The target is a STAS/SEC14 domain-containing protein from Pseudarthrobacter.

Target sequence: MELNGQESNVVTIDLSRHGYLHVRWTPGAVVTATEATAMKSRAVEISSGRALPMLVEMSNLEWVGRRAREIFAAPWPLARMALVGASPVDEVIAIFYASQHDHSCPTRFFTSVDEAVTWLTE

Starting binder: MHKQIIKKFEKFLEEIKKIFKPDENPAAKYFSKKLIKAMQARLKKIEKSGMSVKEVEKIIEEYKKELERFIRFFFSDDQ

In silico complex, binder last:
Amino acid sequence: MELNGQESNVVTIDLSRHGYLHVRWTPGAVVTATEATAMKSRAVEISSGRALPMLVEMSNLEWVGRRAREIFAAPWPLARMALVGASPVDEVIAIFYASQHDHSCPTRFFTSVDEAVTWLTE
Amino acid sequence: MHKQIIKKFEKFLEEIKKIFKPDENPAAKYFSKKLIKAMQARLKKIEKSGMSVKEVEKIIEEYKKELERFIRFFFSDDQ
């Protein structure tokens, strides 16, 4: 699939038919403050401002800048966040992100997309 | 035996804790403990699995690369 020049090559965000936002990274993704801001704006646009659940697959993510992490830690209209990763470092990054979040929504780490979706759609 | 290889790597993980101690930022020190605990938990499952020595060696090499990702995540400065 080719990009039409309207979206970032860093991340895709889709609204699943089960009502959660599904985030996937482009291989080797590097997220700066600009990309983090655009991603949050796009998520709000897709959800029409509703607090929807979000599933983030952590694979492919190479690096998130300090300012980008601060932008993600600021309030965000999300009902729940599931972080799905495979490695011990993915788990630690998820714990780090959860420690930065203002407790506006429950956040959990999973090693399985299926388990994450189950939790998000309870 | 893969138990011997796992034990050597666990000892290496304990030495890595010392690298983050004296002058590292407090978040890196705290999260390195979490990382090492997570790796040790997974190594216990591997030890019980009956995997071959070569399979265990590959996993340990992957964990070494993961330590590099951790260092990059917590010690790289940017805007």
């Amino acid at each position: 699939m080719e990009l039409n020049g309207q979206e970032s090559n860093v991340v895709t965000i889709d609204l699943s038919r089960h009502g959660y936002l599904h985030v996937r990274w482009t291989p080797g993704a590097v997220v700066t403050a600009t990309e983090a801001t655009a991603m949050k704006s796009r998520a709000v646009e897709i959800s029409s401002g509703r607090a929807l659940p979000m599933l983030v697959e952590m694979s492919n993510l190479e690096w998130v800048g300090r300012r980008a992490r601060e932008i993600f830690a600021a309030p965000w209209p999300l009902a729940r966040m599931a972080l799905v990763g495979a490695s011990p470092v993915d788990e630690v990054i998820a714990i780090f992100y959860a420690s930065q979040h203002d407790h506006s929504c429950p956040t959990r780490f999973f090693t399985s997309v299926d388990e994450a979706v189950t939790w998000l759609t309870e | 035996m893969h138990k011997q290889i796992i034990k050597k790597f666990e000892k290496f993980l304990e030495e890595i804790k010392k690298i983050f101690k004296p002058d590292e930022n407090p978040a890196a020190k705290y999260f390195s403990k979490k990382l090492i605990k997570a790796m040790q938990a997974r190594l216990k499952k591997i030890e019980k699995s009956g995997m071959s020595v070569k399979e265990v060696e590959k996993i340990i090499e992957e964990y070494k690369k993961e330590l590099e990702r951790f260092i990059r995540f917590f010690f790289s400065d940017d805007q």

All structures and binding changes here are computed by a model, not measured.

What happens when the binder receives K34R and L35A, both in its second helix? K34 only grazes target V92, while L35 rests against target P88, V89 and V92.

Prediction: The variant ranks worse, and the model cannot place it reliably. Alanine may give up useful nonpolar contact, or arginine may fit poorly, but the pair does not separate these possibilities. The starting binder is kept.

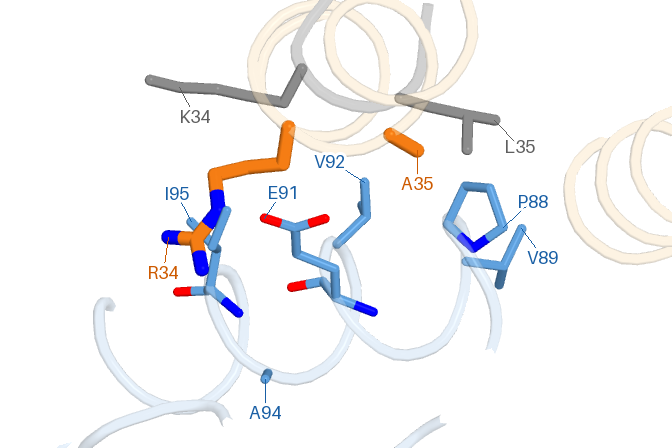
L35A and K34R, laid onto the earlier pose near target P88, V89 and V92, with old side chains gray, new ones orange and target residues blue. Only one of the repeated predictions is pictured each time, with dashes for its possible hydrogen bonds; the text counts only contacts that most of the models share.

How does the binder fare with M39Y and Q79N? M39, in the second helix, lies against target P88, and Q79, at the tail, brushes target R67.

Prediction: It is predicted to bind more tightly and becomes the best design so far. Y39 covers target P88 and V89, while N79 just reaches target T32. Binder A38 joins in on P88 and binder R72 gains a backbone hydrogen bond with target W63, although binder Y63 leaves P88 and binder R42 loses its salt bridge to target E91. Tyrosine's broad ring may suit this nonpolar patch, but the credit is shared.

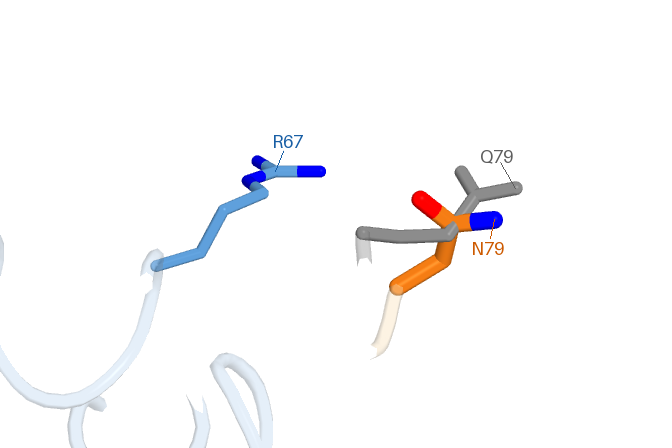
Q79N, shown with target R67.

What follows from L35M and R42S in the binder's second helix? L35 contacts target P88, V89 and V92. R42 leans on target P88 and hydrogen-bonds to the backbone of target A86.

Prediction: The pair ranks far worse, with no dependable pose, and is dropped. Serine is probably too short to do arginine's job, and flexible methionine may settle less well than leucine.

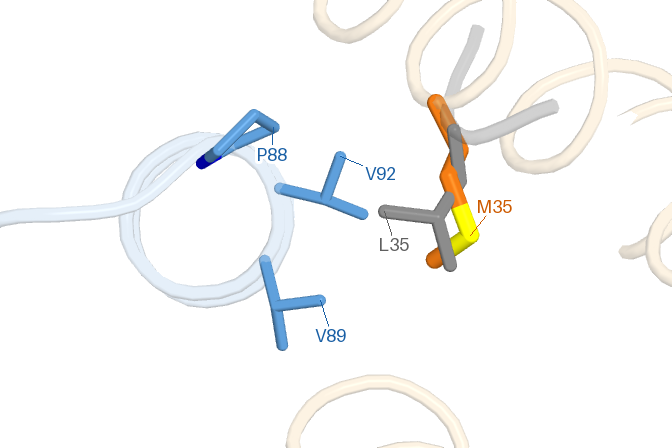
L35M beside target P88, V89 and V92.

Do the binder replacements S32A and F73Y matter? S32, in the second helix, has no lasting contact with the target. F73, in the third, packs against target R69, I93 and F96 and has a backbone hydrogen bond with that arginine.

Prediction: The variant ranks about the same and is not adopted. A32 stays clear of the target, and Y73 keeps phenylalanine's contacts, suggesting room for the added hydroxyl. Binder D77 gains a hydrogen bond to the backbone of target R66, while binder R42 and R72 lose theirs with target A86 and W63.

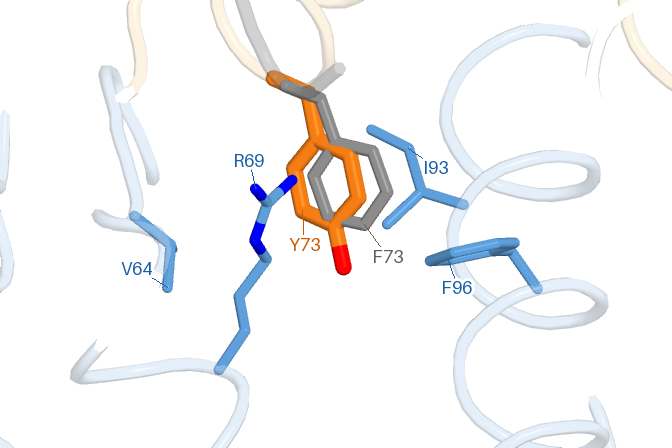
F73Y among target V64, R69, I93 and F96.

What is the effect of R69D and D77E on the binder? Its R69, in the third helix, touches target E62 and forms a salt bridge with target D90. Its D77, in the tail loop, pairs with target R66.

Prediction: This step is predicted to destabilize the complex greatly, and no trustworthy pose emerges. Aspartate at 69 would put negative charge near the acidic E62 and D90, a likelier cause than lengthening the acid at 77. Both replacements are discarded.

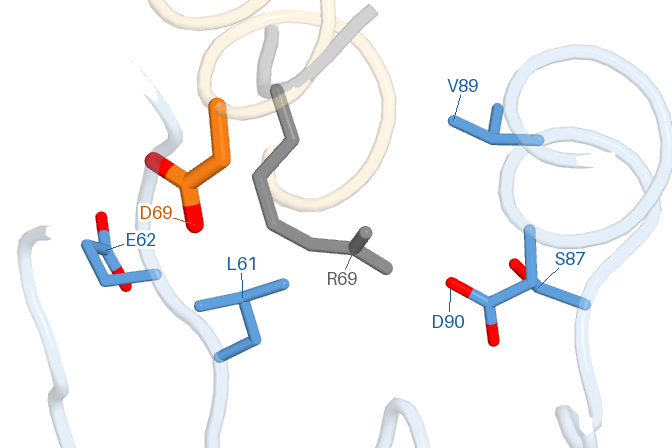
R69D, laid onto the earlier pose near target E62 and D90.

Where do A38G and Y39V leave the binder? Both positions are in its second helix, with A38 against target P88 and Y39 against target P88 and V89.

Prediction: Much weaker binding is predicted, the placement is uncertain, and the variant is set aside. Both replacements shrink the surface offered to the proline. Glycine and valine also favor helices less than alanine does, so the helix itself may suffer.

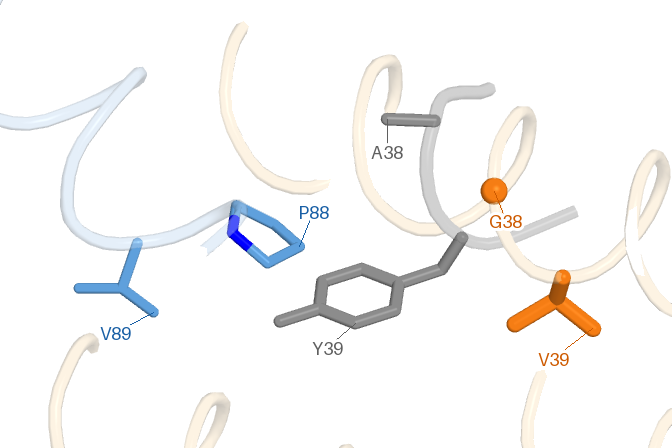
Y39V and A38G next to target P88 and V89.

How do R42K and R72S affect the binder? R42 contacts target P88 and hydrogen-bonds to the backbone of target A86. R72, in the third helix, has a salt bridge with target E62 and a backbone hydrogen bond with target W63.

Prediction: The design ranks worse and is not kept. K42 still meets P88 but lacks the hydrogen bond, and S72 merely skims W63. Giving up these polar links with nothing in return may explain the decline, without showing that either arginine is essential.

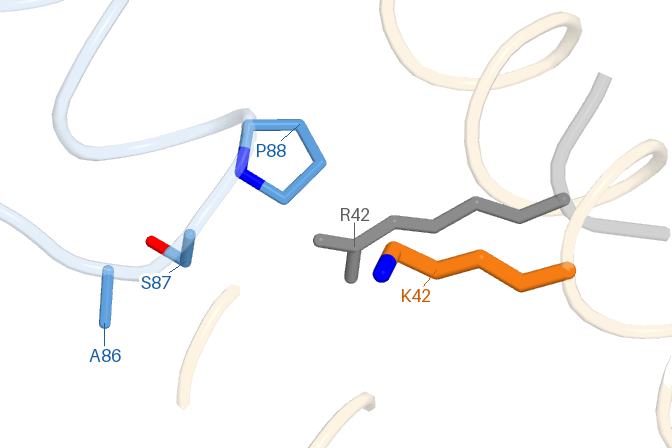
R42K beside target A86, S87 and P88.

What comes of F73A and N79I in the binder? F73 sits against target R69, I93 and F96, while N79 at the tail hardly touches target T32.

Prediction: The variant is predicted to bind more weakly and is dropped. The pose shifts, leaving A73 against target E62 and W63 and I79 grazing target R66. Binder Y30 and F31 find target F96 and W63, respectively, but binder R42 loses its bond to target A86 and binder E66 leaves target S87. The ring at 73 probably helps hold the binder in position.

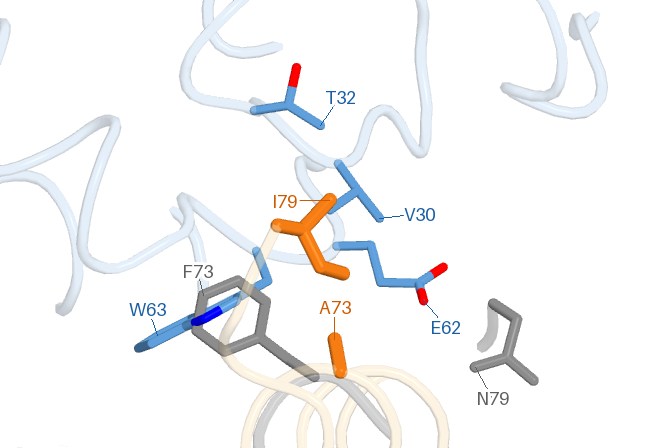
F73A and N79I with target T32, E62 and W63, the old binder laid onto the new pose.

What about R72N and F73L, neighbors in the binder's third helix? R72 bonds with target E62 and W63, and F73 lies on target R69, I93 and F96.

Prediction: These rank worse, give no reliable pose and are left behind. Leucine is nonpolar, but may not fill the space as a flat ring does. Asparagine also removes the charge that paired with E62, so the cause remains open.

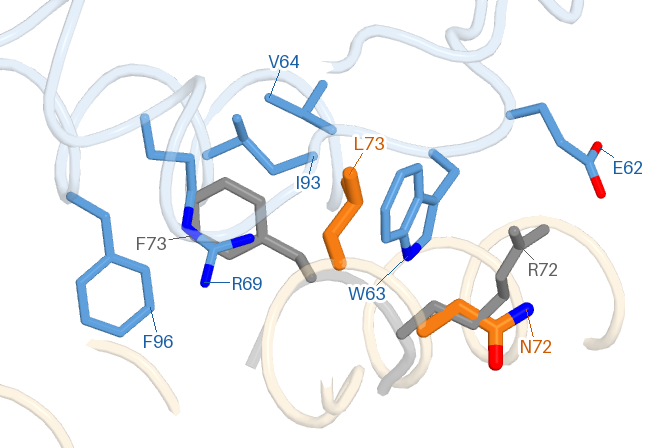
F73L and R72N near target E62, W63, R69, I93 and F96.

How does the binder respond to R69F and R72A? Its R69 touches target E62 and pairs with target D90, while its R72 pairs with E62 and has a backbone hydrogen bond with target W63.

Prediction: The step is predicted to stabilize the complex, making this the best design so far. F69 nestles against target L61, E62, W63 and I93, A72 barely reaches W63, and binder F73 gains contact with target V64. Aromatic packing between the target's loop and helix seems to outweigh the lost salt bridges, though neither replacement is tested alone.

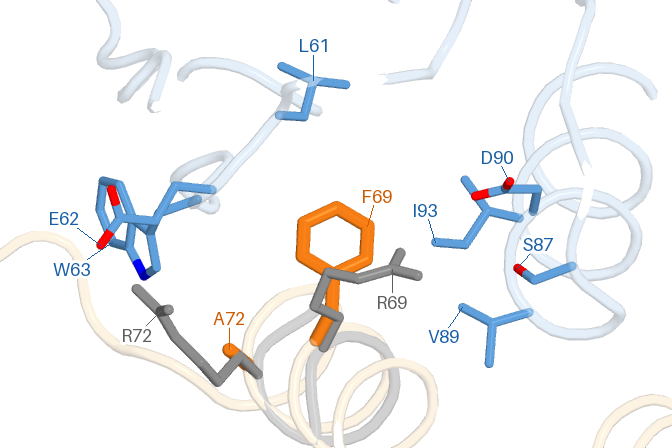
R69F and R72A with target L61, E62, W63, D90 and I93.

What do F73N and S76G do to this binder? F73 now packs against target V64, R69 and I93, and S76, in the tail loop, rests on target W63.

Prediction: The variant is predicted to bind far more weakly, has no convincing pose and is not retained. Small, polar asparagine is likely a poor match for valine and isoleucine, and glycine may loosen the loop beside the tryptophan.

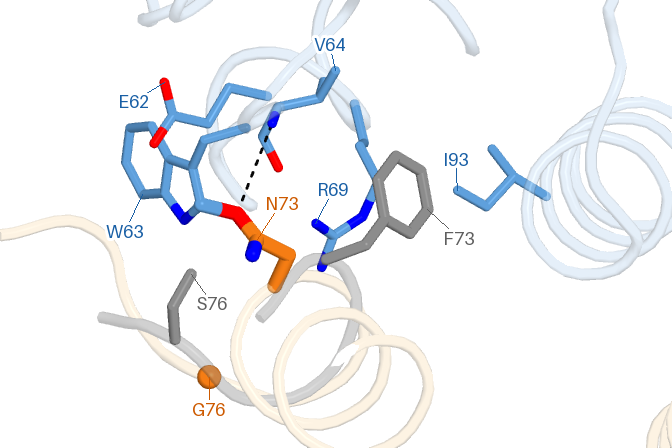
F73N and S76G near target W63, V64, R69 and I93.

What results from the binder replacements E66T and S76L? E66, in the third helix, lies against target S87 and V89, and S76 contacts target W63.

Prediction: The ranking is far worse, with no credible placement, so the pair is discarded. Threonine may lack glutamate's reach and is less comfortable in a helix, while leucine may crowd the tryptophan. Either could be responsible.

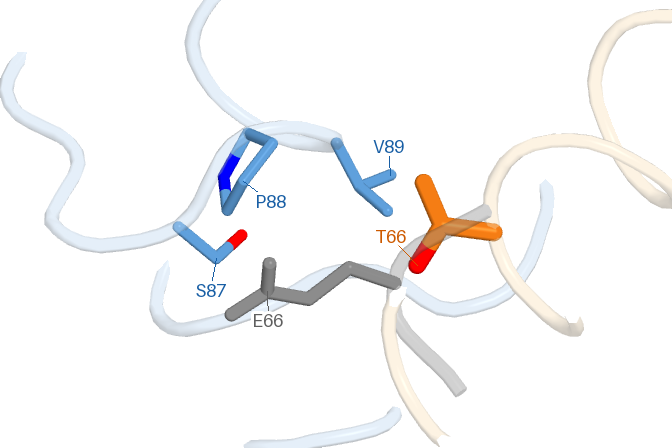
E66T beside target S87, P88 and V89.

How do E66D and F70H play out in the binder's third helix? E66 touches target S87 and V89, and F70 packs against target V89 and V92.

Prediction: A large destabilization is predicted, the pose is unresolved, and neither replacement is kept. Aspartate preserves the charge but shortens the reach, and histidine offers the valines a smaller, more polar ring. Both length and nonpolar surface may matter here.

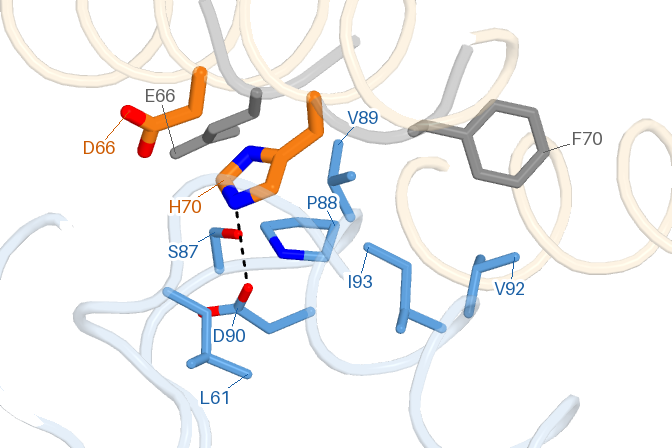
F70H and E66D near target S87, V89 and V92.

What changes with Y30Q and F74Y in the binder? Y30, in the second helix, has no persistent target contact, and F74, in the third, leans on target F96.

Prediction: The ranking is essentially unchanged, and the best design so far stays. Q30 makes no steady contact, and Y74 still meets F96, so either ring seems acceptable. Binder F70 gains target I93 and binder S76 gains target G65 and R66, perhaps offsetting binder F31's departure from target I95 and binder D77's lost salt bridge.

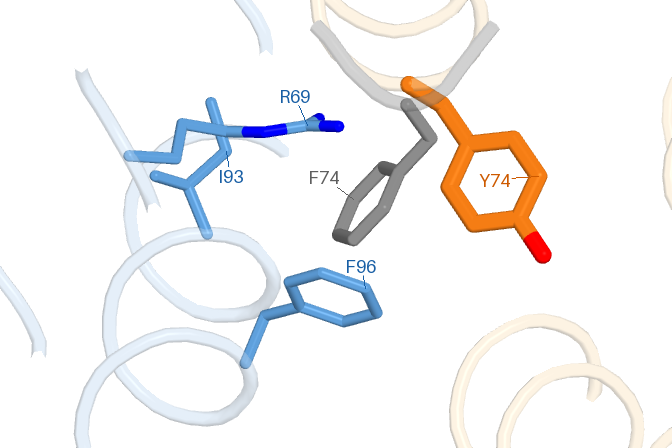
F74Y with target R69, I93 and F96.

How does the binder's tail loop take D77K and D78G? D77 forms a salt bridge with target R66, while D78 only brushes target W63.

Prediction: Binding is predicted to be weaker, and the variant is dropped. K77 barely meets W63, and G78 barely meets R66. Turning an acidic tail positive probably suits it poorly to target R66 and R67.

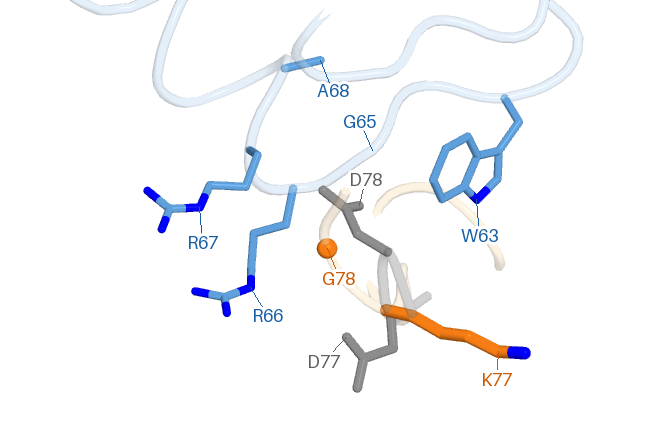
D77K and D78G near target W63, R66 and R67.

What happens when L35A and F73Y are combined in the binder? L35 contacts target P88, V89 and V92, and F73 contacts target V64, R69 and I93.

Prediction: The design is predicted to bind far more tightly, and both replacements are kept. A35 packs only against P88, while Y73 retains the ring's contacts and adds a backbone hydrogen bond with target R69. Binder P26 now reaches target F96 and binder Y30 reaches target V92 and I95, as binder F31 leaves those residues and binder Y39 leaves V89. The smaller alanine may let the second helix settle differently. With other partners in earlier designs, L35A ranked worse and F73Y about the same, so the benefit seems to depend on context.

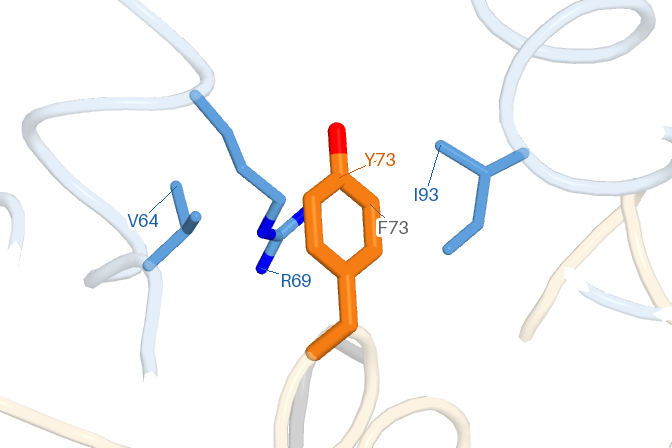
F73Y among target V64, R69 and I93.

This design is the best overall. It carries L35A, M39Y, R69F, R72A, F73Y and Q79N, ranks far better than the start, and has a confidently modelled interface.

Final binder: MHKQIIKKFEKFLEEIKKIFKPDENPAAKYFSKKAIKAYQARLKKIEKSGMSVKEVEKIIEEYKKELEFFIAYFFSDDN

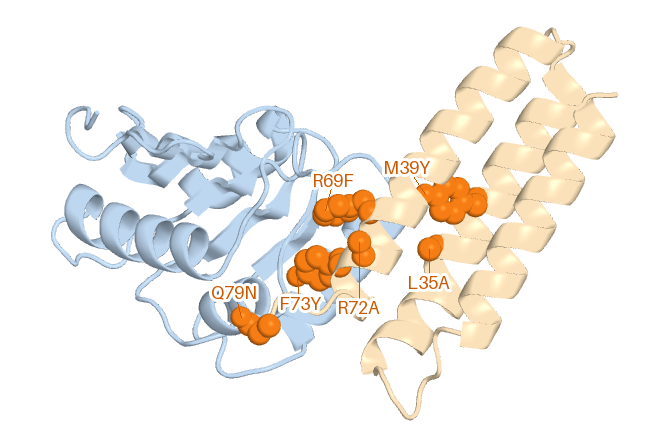
The whole final complex, with the target pale blue, the binder pale orange and side chains that differ from the start as orange spheres.

The predictions favor a binder that covers the target's nonpolar helix face at P88, V89, V92, I93, I95 and F96, along with the loop from L61 to V64. Aromatic rings carry the binder's third helix: F69 against that loop, F70 against V89, V92 and I93, Y73 against V64, R69 and I93, and F74 against I93 and F96. In the second helix, binder A35, A38, Y39 and R42 surround target P88, with the small residue at 35 favored only in the final combination. Binder Y30 and F31 add aromatic cover, and binder K34 pairs with target E91.

At the edges, the predictions favor keeping binder E66 by target S87, binder S76 by target W63, and an acidic tail near target R66. They disfavor variants with a nonaromatic residue at binder position 73, an acid at 69, histidine at 70, or shorter side chains at 38, 39, 42 and 66. Because every replacement came with a partner, these preferences for single positions remain inferences.